# An antibody Fv against an AMP-binding enzyme C-terminal domain

The starting design is an antibody Fv whose long CDR-H3 runs along a strand of its target, an AMP-binding enzyme C-terminal domain-containing protein, with the light chain resting alongside. All structures and binding effects here are computed, and none is measured.

Target: MTSRKKDLLIINGRNHDPQTVEWAAAEVPGLRKGNVVAFTRPGRTTEEVVIVAELRGGHAATVARQVRGHIQTKLSLPVAEVLLLVPGELPKTSSGKVRRSRTRQHYLEGTLHGGVLQAK

Starting design: VH: EVQLVESGGGLVQPGGSLRLSCAASGFTLSDYSMHWVRQAPGKGLEWVASINPLLGETSYADSVKGRFTISADTSKNTAYLQMNSLRAEDTAVYYCARDLRYAGGIIVTTTSLGFEYWGQGTLVTVSS VL: DIQMTQSPSSLSASVGDRVTITCRASQSVYNWLAWYQQKPGKAPKLLIYSASSLQSGVPSRFSGSRSGTDFTLTISSLQPEDFATYYCQQNLYYPLTFGQGTKVEIK

Backbone model:
Amino acid sequence: MTSRKKDLLIINGRNHDPQTVEWAAAEVPGLRKGNVVAFTRPGRTTEEVVIVAELRGGHAATVARQVRGHIQTKLSLPVAEVLLLVPGELPKTSSGKVRRSRTRQHYLEGTLHGGVLQAK
Amino acid sequence: EVQLVESGGGLVQPGGSLRLSCAASGFTLSDYSMHWVRQAPGKGLEWVASINPLLGETSYADSVKGRFTISADTSKNTAYLQMNSLRAEDTAVYYCARDLRYAGGIIVTTTSLGFEYWGQGTLVTVSS
Amino acid sequence: DIQMTQSPSSLSASVGDRVTITCRASQSVYNWLAWYQQKPGKAPKLLIYSASSLQSGVPSRFSGSRSGTDFTLTISSLQPEDFATYYCQQNLYYPLTFGQGTKVEIK
Repeated sequence: MTSRKKDLLIINGRNHDPQTVEWAAAEVPGLRKGNVVAFTRPGRTTEEVVIVAELRGGHAATVARQVRGHIQTKLSLPVAEVLLLVPGELPKTSSGKVRRSRTRQHYLEGTLHGGVLQAK
Repeated sequence: EVQLVESGGGLVQPGGSLRLSCAASGFTLSDYSMHWVRQAPGKGLEWVASINPLLGETSYADSVKGRFTISADTSKNTAYLQMNSLRAEDTAVYYCARDLRYAGGIIVTTTSLGFEYWGQGTLVTVSS
Repeated sequence: DIQMTQSPSSLSASVGDRVTITCRASQSVYNWLAWYQQKPGKAPKLLIYSASSLQSGVPSRFSGSRSGTDFTLTISSLQPEDFATYYCQQNLYYPLTFGQGTKVEIK
């Protein structure tokens, strides 16, 4: 099946290349290129950006805040959610390339995880 | 054992203020999103406010925005709901609730999964 | 805001009956839906999260399913302790929204 053109992120009528967003997010200490995906979910008035990344280092809350702030500053792009995963949890091809569409599907279906944490 | 205990409810006149507390035990408050849900007498559940203490993010129902403030004090393991400019329609039992949290693979998320533990509620009555 | 519409608003059933409660979202919330049970004078109790995942400690007679924007809670064989009010809740988008409730009464 032939893909349509770019998998553009269309936010408030503006086009954004998801790879540009992913590369910008990977500039934040604690993330790396190839371990970040960006996609959209439906929002109240516009589509909303979601960033999913494997956390390689640093404090989780600090990295999440820095990703949101960095993308806002560099790309003027609000980020509705930053989801940080344990290394190796992003869906990948056999060659190790992250699978943006699969990750989005798993996110929306609530299946990016091995379950929920149960309190004892 | 996980427990949530609400306090601070009572009778207040319209325009008045109350501060509700939600004392948590058996878990570290900052590890979970916390919510306030209210239920007017004989009515259904209405979400009021949420706080994600990892990200410092709060959200409010339109009906309370600008009047209510959710907060958390991690040193006291307690969440709060400051309610100002109270109206008769704010009369309800107020519950605090703890969200589920992903196990395994997910470290940070803002998405709610479901309210796993609830307190027994505290009654707020706004009447002349 | 996403409206959650439950049906029926109430029903009467006998012990042993199969009970089905429906919840419809005004737009897609995918699998981000929870079900709660509430008995008079008590706080709600989580039954189902992520549309179909059974919460720990909840009897297996409870199940949840999704078809598009329609969600179903099923009690396969109603027990005396299941007479209560049931609420659905979408939890993907803020504001988080509940359905109006379905009261299950003894016949």

Numbering is sequential along each chain. Binder residues are marked HC (heavy chain) or LC (light chain); unmarked residues are the target's. HC Ile107 and HC Val108 make backbone hydrogen bonds with Leu84, HC Thr109 to HC Thr111 bond to Glu81, and LC aromatics meet Pro42 and Leu108. Each round is compared with the reference, the best design so far.

## CDR-H3 and the flanking loops

Problem 1. What does HC L54K/L55R/T111I do to the starting design?

Solution. It comes out far behind in the prediction, with no reliable pose. HC Ile111 lacks the hydroxyl that bonded to Glu81, and two CDR-H2 leucines near Ala61 become positive charges. Either could be responsible.

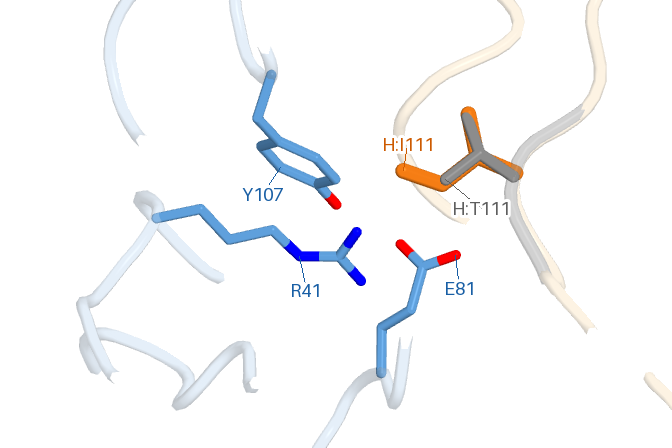
HC T111I, laid onto the earlier pose near Arg41, Glu81 and Tyr107, with the old side chain gray, the new one orange and target residues blue. In every panel, a dashed line is a polar contact in that particular model; the text goes by what most predictions agree on, which may be fewer bonds.

Problem 2. How does HC A103K with LC L92F fare?

Solution. The pair is far superior by the score and becomes the reference. LC Leu92 only grazed the target; LC Phe92 lies against Arg41, Pro42 and Leu108 and makes a backbone hydrogen bond to Arg41. HC Lys103 keeps its bond to Gly115 but leaves Val116. The ring's broader contact is the likelier cause, though it is not isolated.

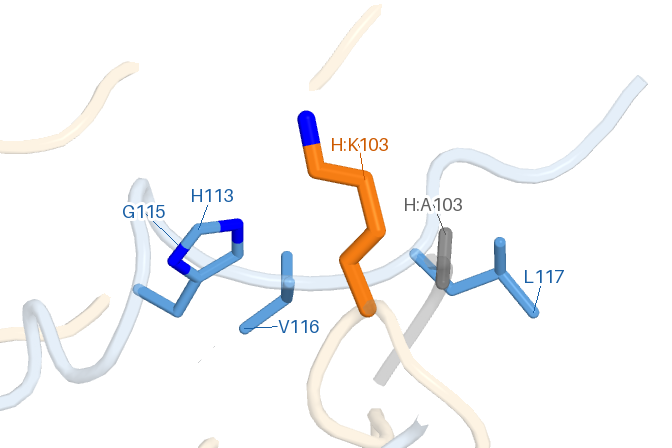
HC A103K beside Gly115, Val116 and Leu117.

Problem 3. What follows from HC R101T/Y117F with LC Y93R?

Solution. These mutations are predicted to destabilize the complex. HC Thr101 loses the backbone bond and packing with Leu117, and HC Phe117 leaves Ala119. LC Arg93 gains hydrogen bonds but trades packing on Pro42 for Arg44, a like charge.

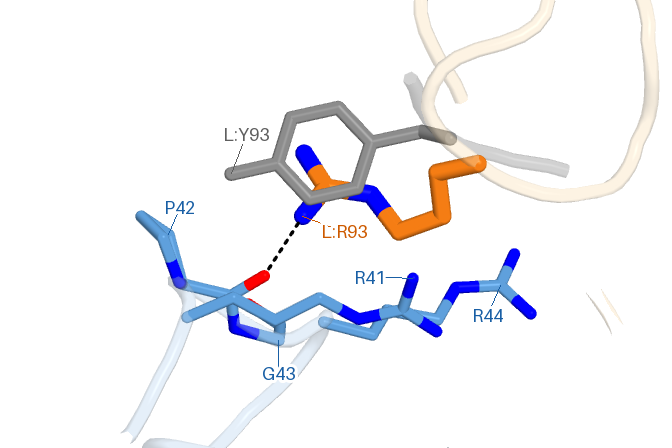
LC Y93R beside Pro42, Gly43 and Arg44.

## The target's C-terminal tail and Glu81

Problem 4. What about HC Y117R with LC Y49F?

Solution. The prediction is about level, so the reference stays. LC Phe49 covers Val116 as tyrosine did, suggesting the hydroxyl is dispensable. HC Arg117 only brushes Ala119, where tyrosine packed.

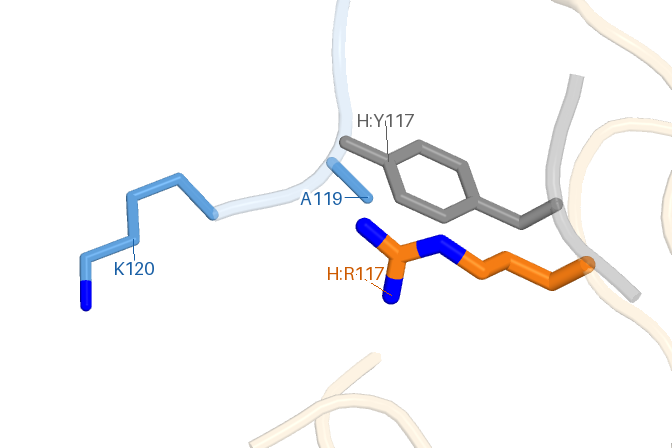
HC Y117R near Ala119 and Lys120.

Problem 5. How does HC L100I/G105D, in CDR-H3, compare?

Solution. It roughly ties by the score and is not kept. HC Ile100 loses Val116. HC Asp105 gains a backbone bond to Val86 but sits against the equally negative Glu89, so gains and losses may cancel.

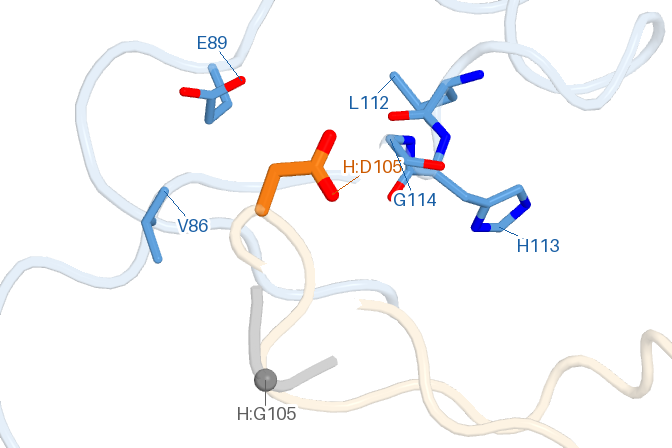
HC G105D near Val86 and Glu89, with the old binder laid onto the new pose.

Problem 6. What is the effect of HC K103S/T110N/S112T?

Solution. It comes out ahead in the prediction and is the new reference. HC Ser103 bonds through its backbone to His113 instead of Gly115, while HC Leu113 and LC Trp32 also gain His113. HC Asn110 just reaches Glu81, and HC Thr112 makes no lasting contact. Repacking around His113 may explain the gain.

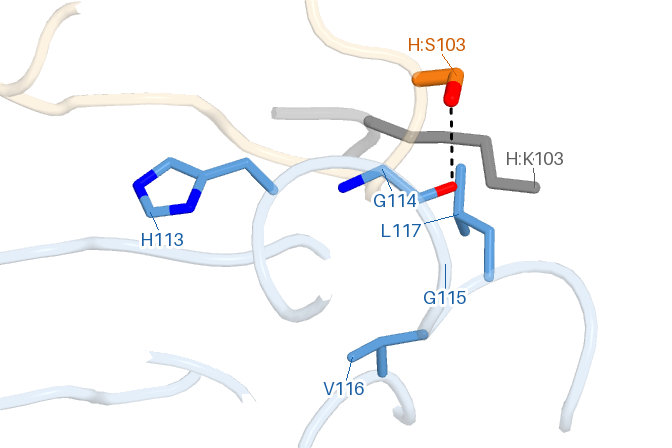
HC K103S beside His113, Gly115 and Leu117.

Problem 7. How does HC S33N/N110T with LC Y94R perform?

Solution. Predicted to stabilize the complex, this set is carried forward. The restored HC Thr110 bonds to Glu81 through backbone and side chain, plausibly because a hydroxyl suits that carboxylate. HC Asp62 regains its salt bridge with Arg44, and HC Ser103 packs against Val116 and Leu117, although the new His113 contacts go. HC Asn33 and LC Arg94 make little or no contact.

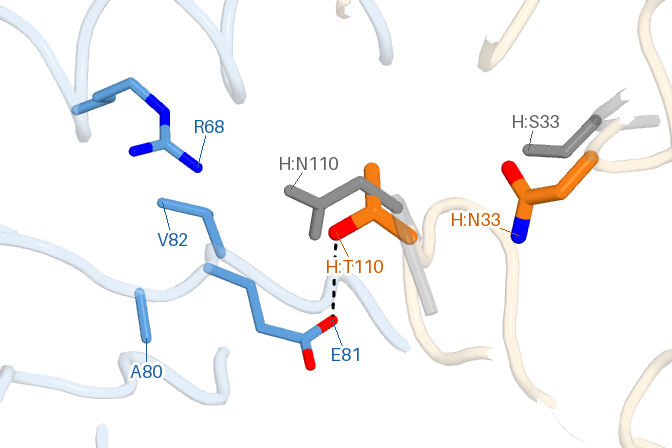
HC N110T and HC S33N, with Arg68, Glu81 and Val82.

Problem 8. What happens with HC E116G/Y117E, at the base of CDR-H3?

Solution. The score hardly moves, and the reference stands. Both original residues merely skim Ala119, so there is probably little to lose.

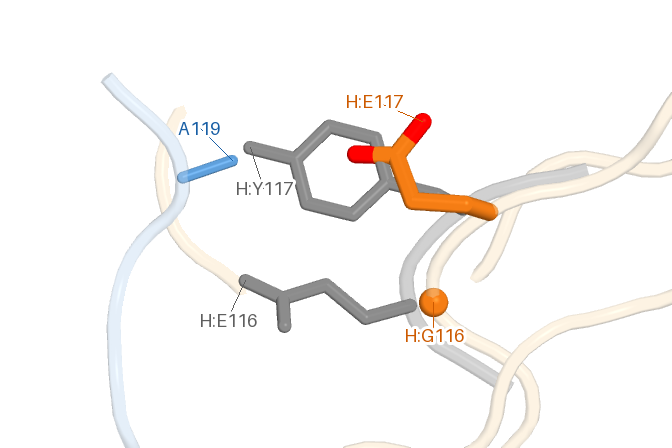
HC Y117E and HC E116G near Ala119.

## The Ala61 helix and the CDR-H3 tip

Problem 9. Where does HC V108I with LC Y30H/Y93G land?

Solution. It is inferior by the score. HC Ile108 extends its packing to Ala61 and Ala64, but both LC replacements abandon Pro42. Losing two tyrosine rings against that proline may outweigh the gain.

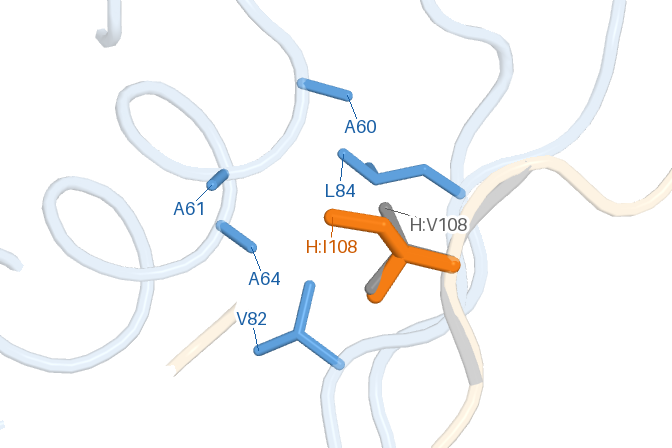
HC V108I among Ala60, Ala61, Ala64 and Leu84.

Problem 10. What does HC L55E/Y102H/G104D do?

Solution. The variant falls behind in the prediction. HC Glu55 touches Arg65 without a salt bridge, and loses leucine's packing on Ala61 and its backbone bond. HC His102 leaves Gly110, and HC Asp104 hardly reaches Val86. Contacts with Val116, Leu117 and Arg44 also disappear, so the cost seems distributed.

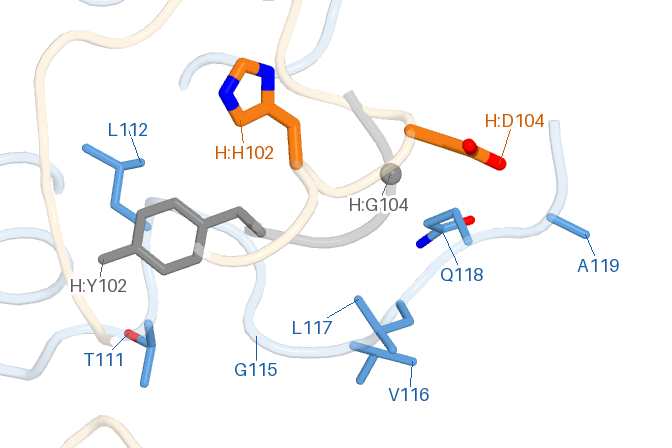
HC Y102H and HC G104D near Gly115, Val116 and Leu117.

Problem 11. How does HC L54K/G105P/T111F compare?

Solution. It is predicted to destabilize the complex greatly. HC Pro105 and HC Phe111 both add packing, but the phenylalanine cannot make threonine's side-chain bond to Glu81, and HC Lys54 loosens contact with Ala61. Those two losses echo round 1 and are the likelier causes.

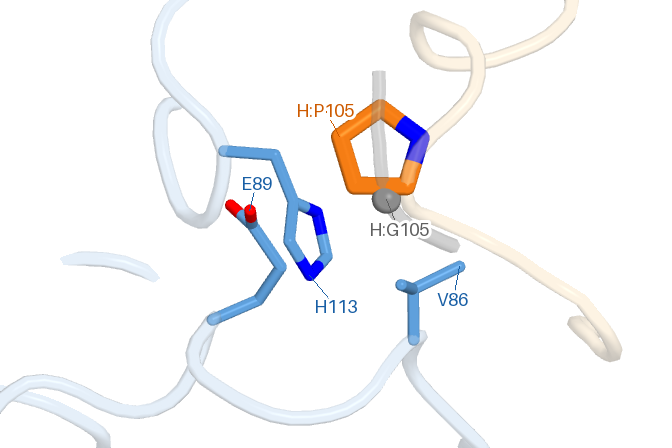
HC G105P beside Val86, Glu89 and His113.

Problem 12. What results from HC S103G with LC S52T?

Solution. Predicted binding is essentially unchanged, and the reference remains. HC Gly103 sheds packing on Val116 and Leu117 but keeps the Gly115 bond, suggesting that the backbone matters most here. LC residue 52 has no steady contact either way.

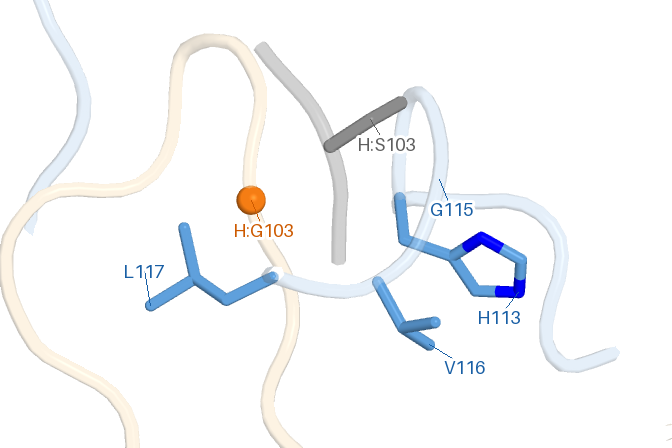
HC S103G beside Gly115, Val116 and Leu117.

## CDR-L3 and the Arg41 to Arg44 stretch

Problem 13. How does HC T111N with LC Y49W/F92W fare?

Solution. It is far inferior by the score. HC Asn111 keeps a side-chain bond to Glu81 but loses the backbone one, and HC Thr110 loses its side-chain bond. Both tryptophans keep the old contacts, and LC Trp92 adds Tyr107. A disturbed Glu81 network is plausible, though the contacts do not fully explain so large a drop.

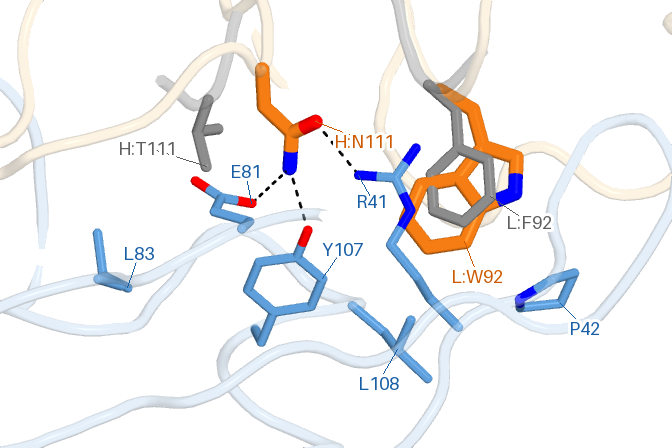
LC F92W and HC T111N, with Arg41, Pro42, Glu81 and Tyr107.

Problem 14. What about HC L54F with LC F92L?

Solution. The prediction puts it far behind. LC Leu92 touches Tyr107 but gives up Arg41, Pro42 and Leu108, mirroring round 2. HC Phe54 adds Ala60, while HC Thr110 loses both Glu81 bonds. This supports phenylalanine at LC 92 without isolating it.

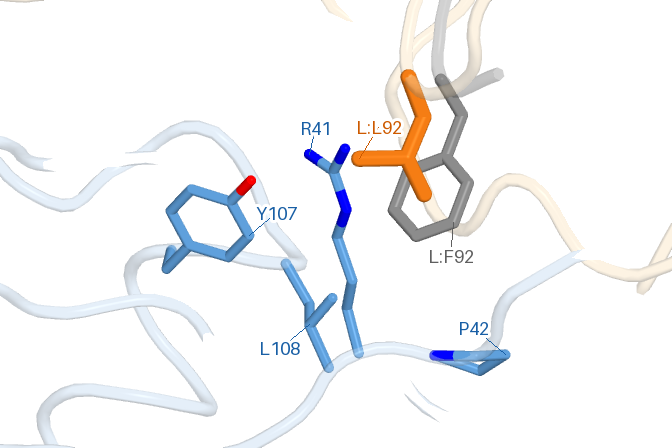
LC F92L beside Arg41, Pro42, Tyr107 and Leu108.

Problem 15. What is the result of HC S103K/T110N with LC Y93R?

Solution. The complex is predicted to be strongly destabilized. HC Lys103 retains serine's contacts, but HC Asn110 drops the side-chain bond to Glu81, and LC Arg93 again swaps packing on Pro42 for Arg44. Both HC substitutions appeared in earlier improvements, which casts suspicion on the arginine or the combination.

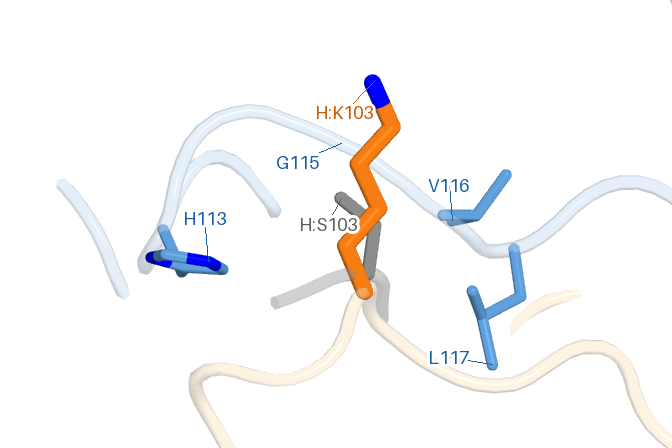
HC S103K beside Gly115, Val116 and Leu117.

## What the target wants

The best design is that of round 7, far superior to the start by the score. It carries HC S33N/A103S/S112T and LC L92F/Y94R.

Final design: VH: EVQLVESGGGLVQPGGSLRLSCAASGFTLSDYNMHWVRQAPGKGLEWVASINPLLGETSYADSVKGRFTISADTSKNTAYLQMNSLRAEDTAVYYCARDLRYSGGIIVTTTTLGFEYWGQGTLVTVSS VL: DIQMTQSPSSLSASVGDRVTITCRASQSVYNWLAWYQQKPGKAPKLLIYSASSLQSGVPSRFSGSRSGTDFTLTISSLQPEDFATYYCQQNFYRPLTFGQGTKVEIK

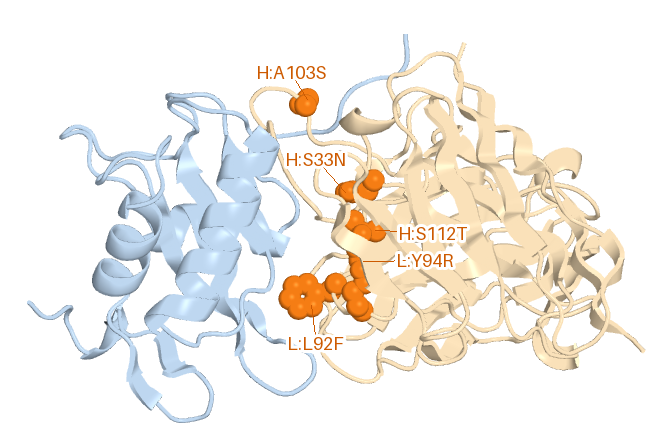
The whole final complex, target pale blue and binder pale orange, with side chains that differ from the start as orange spheres.

The predictions favor a CDR-H3 that pairs its backbone with Leu84, Val86, Gly115 and Leu117, packs hydrophobic side chains at HC 106 to 108, and offers threonines at HC 109 to 111 to Glu81. Around Pro42 they favor aromatics: phenylalanine at LC 92 and tyrosines at LC 30 and 93. Leucines at HC 54 and 55 cover Ala61, while HC Glu57 pairs with Arg68, and HC Asp62 and LC Asp1 with Arg44. HC 103, 116 and 117 appear tolerant.

The predictions discourage replacing HC Leu54, HC Thr111, LC Phe92 or LC Tyr93, since every such variant falls behind, though always alongside other mutations. Extra bulk that adds packing does not appear to repay lost bonds to Glu81 or lost cover on Pro42.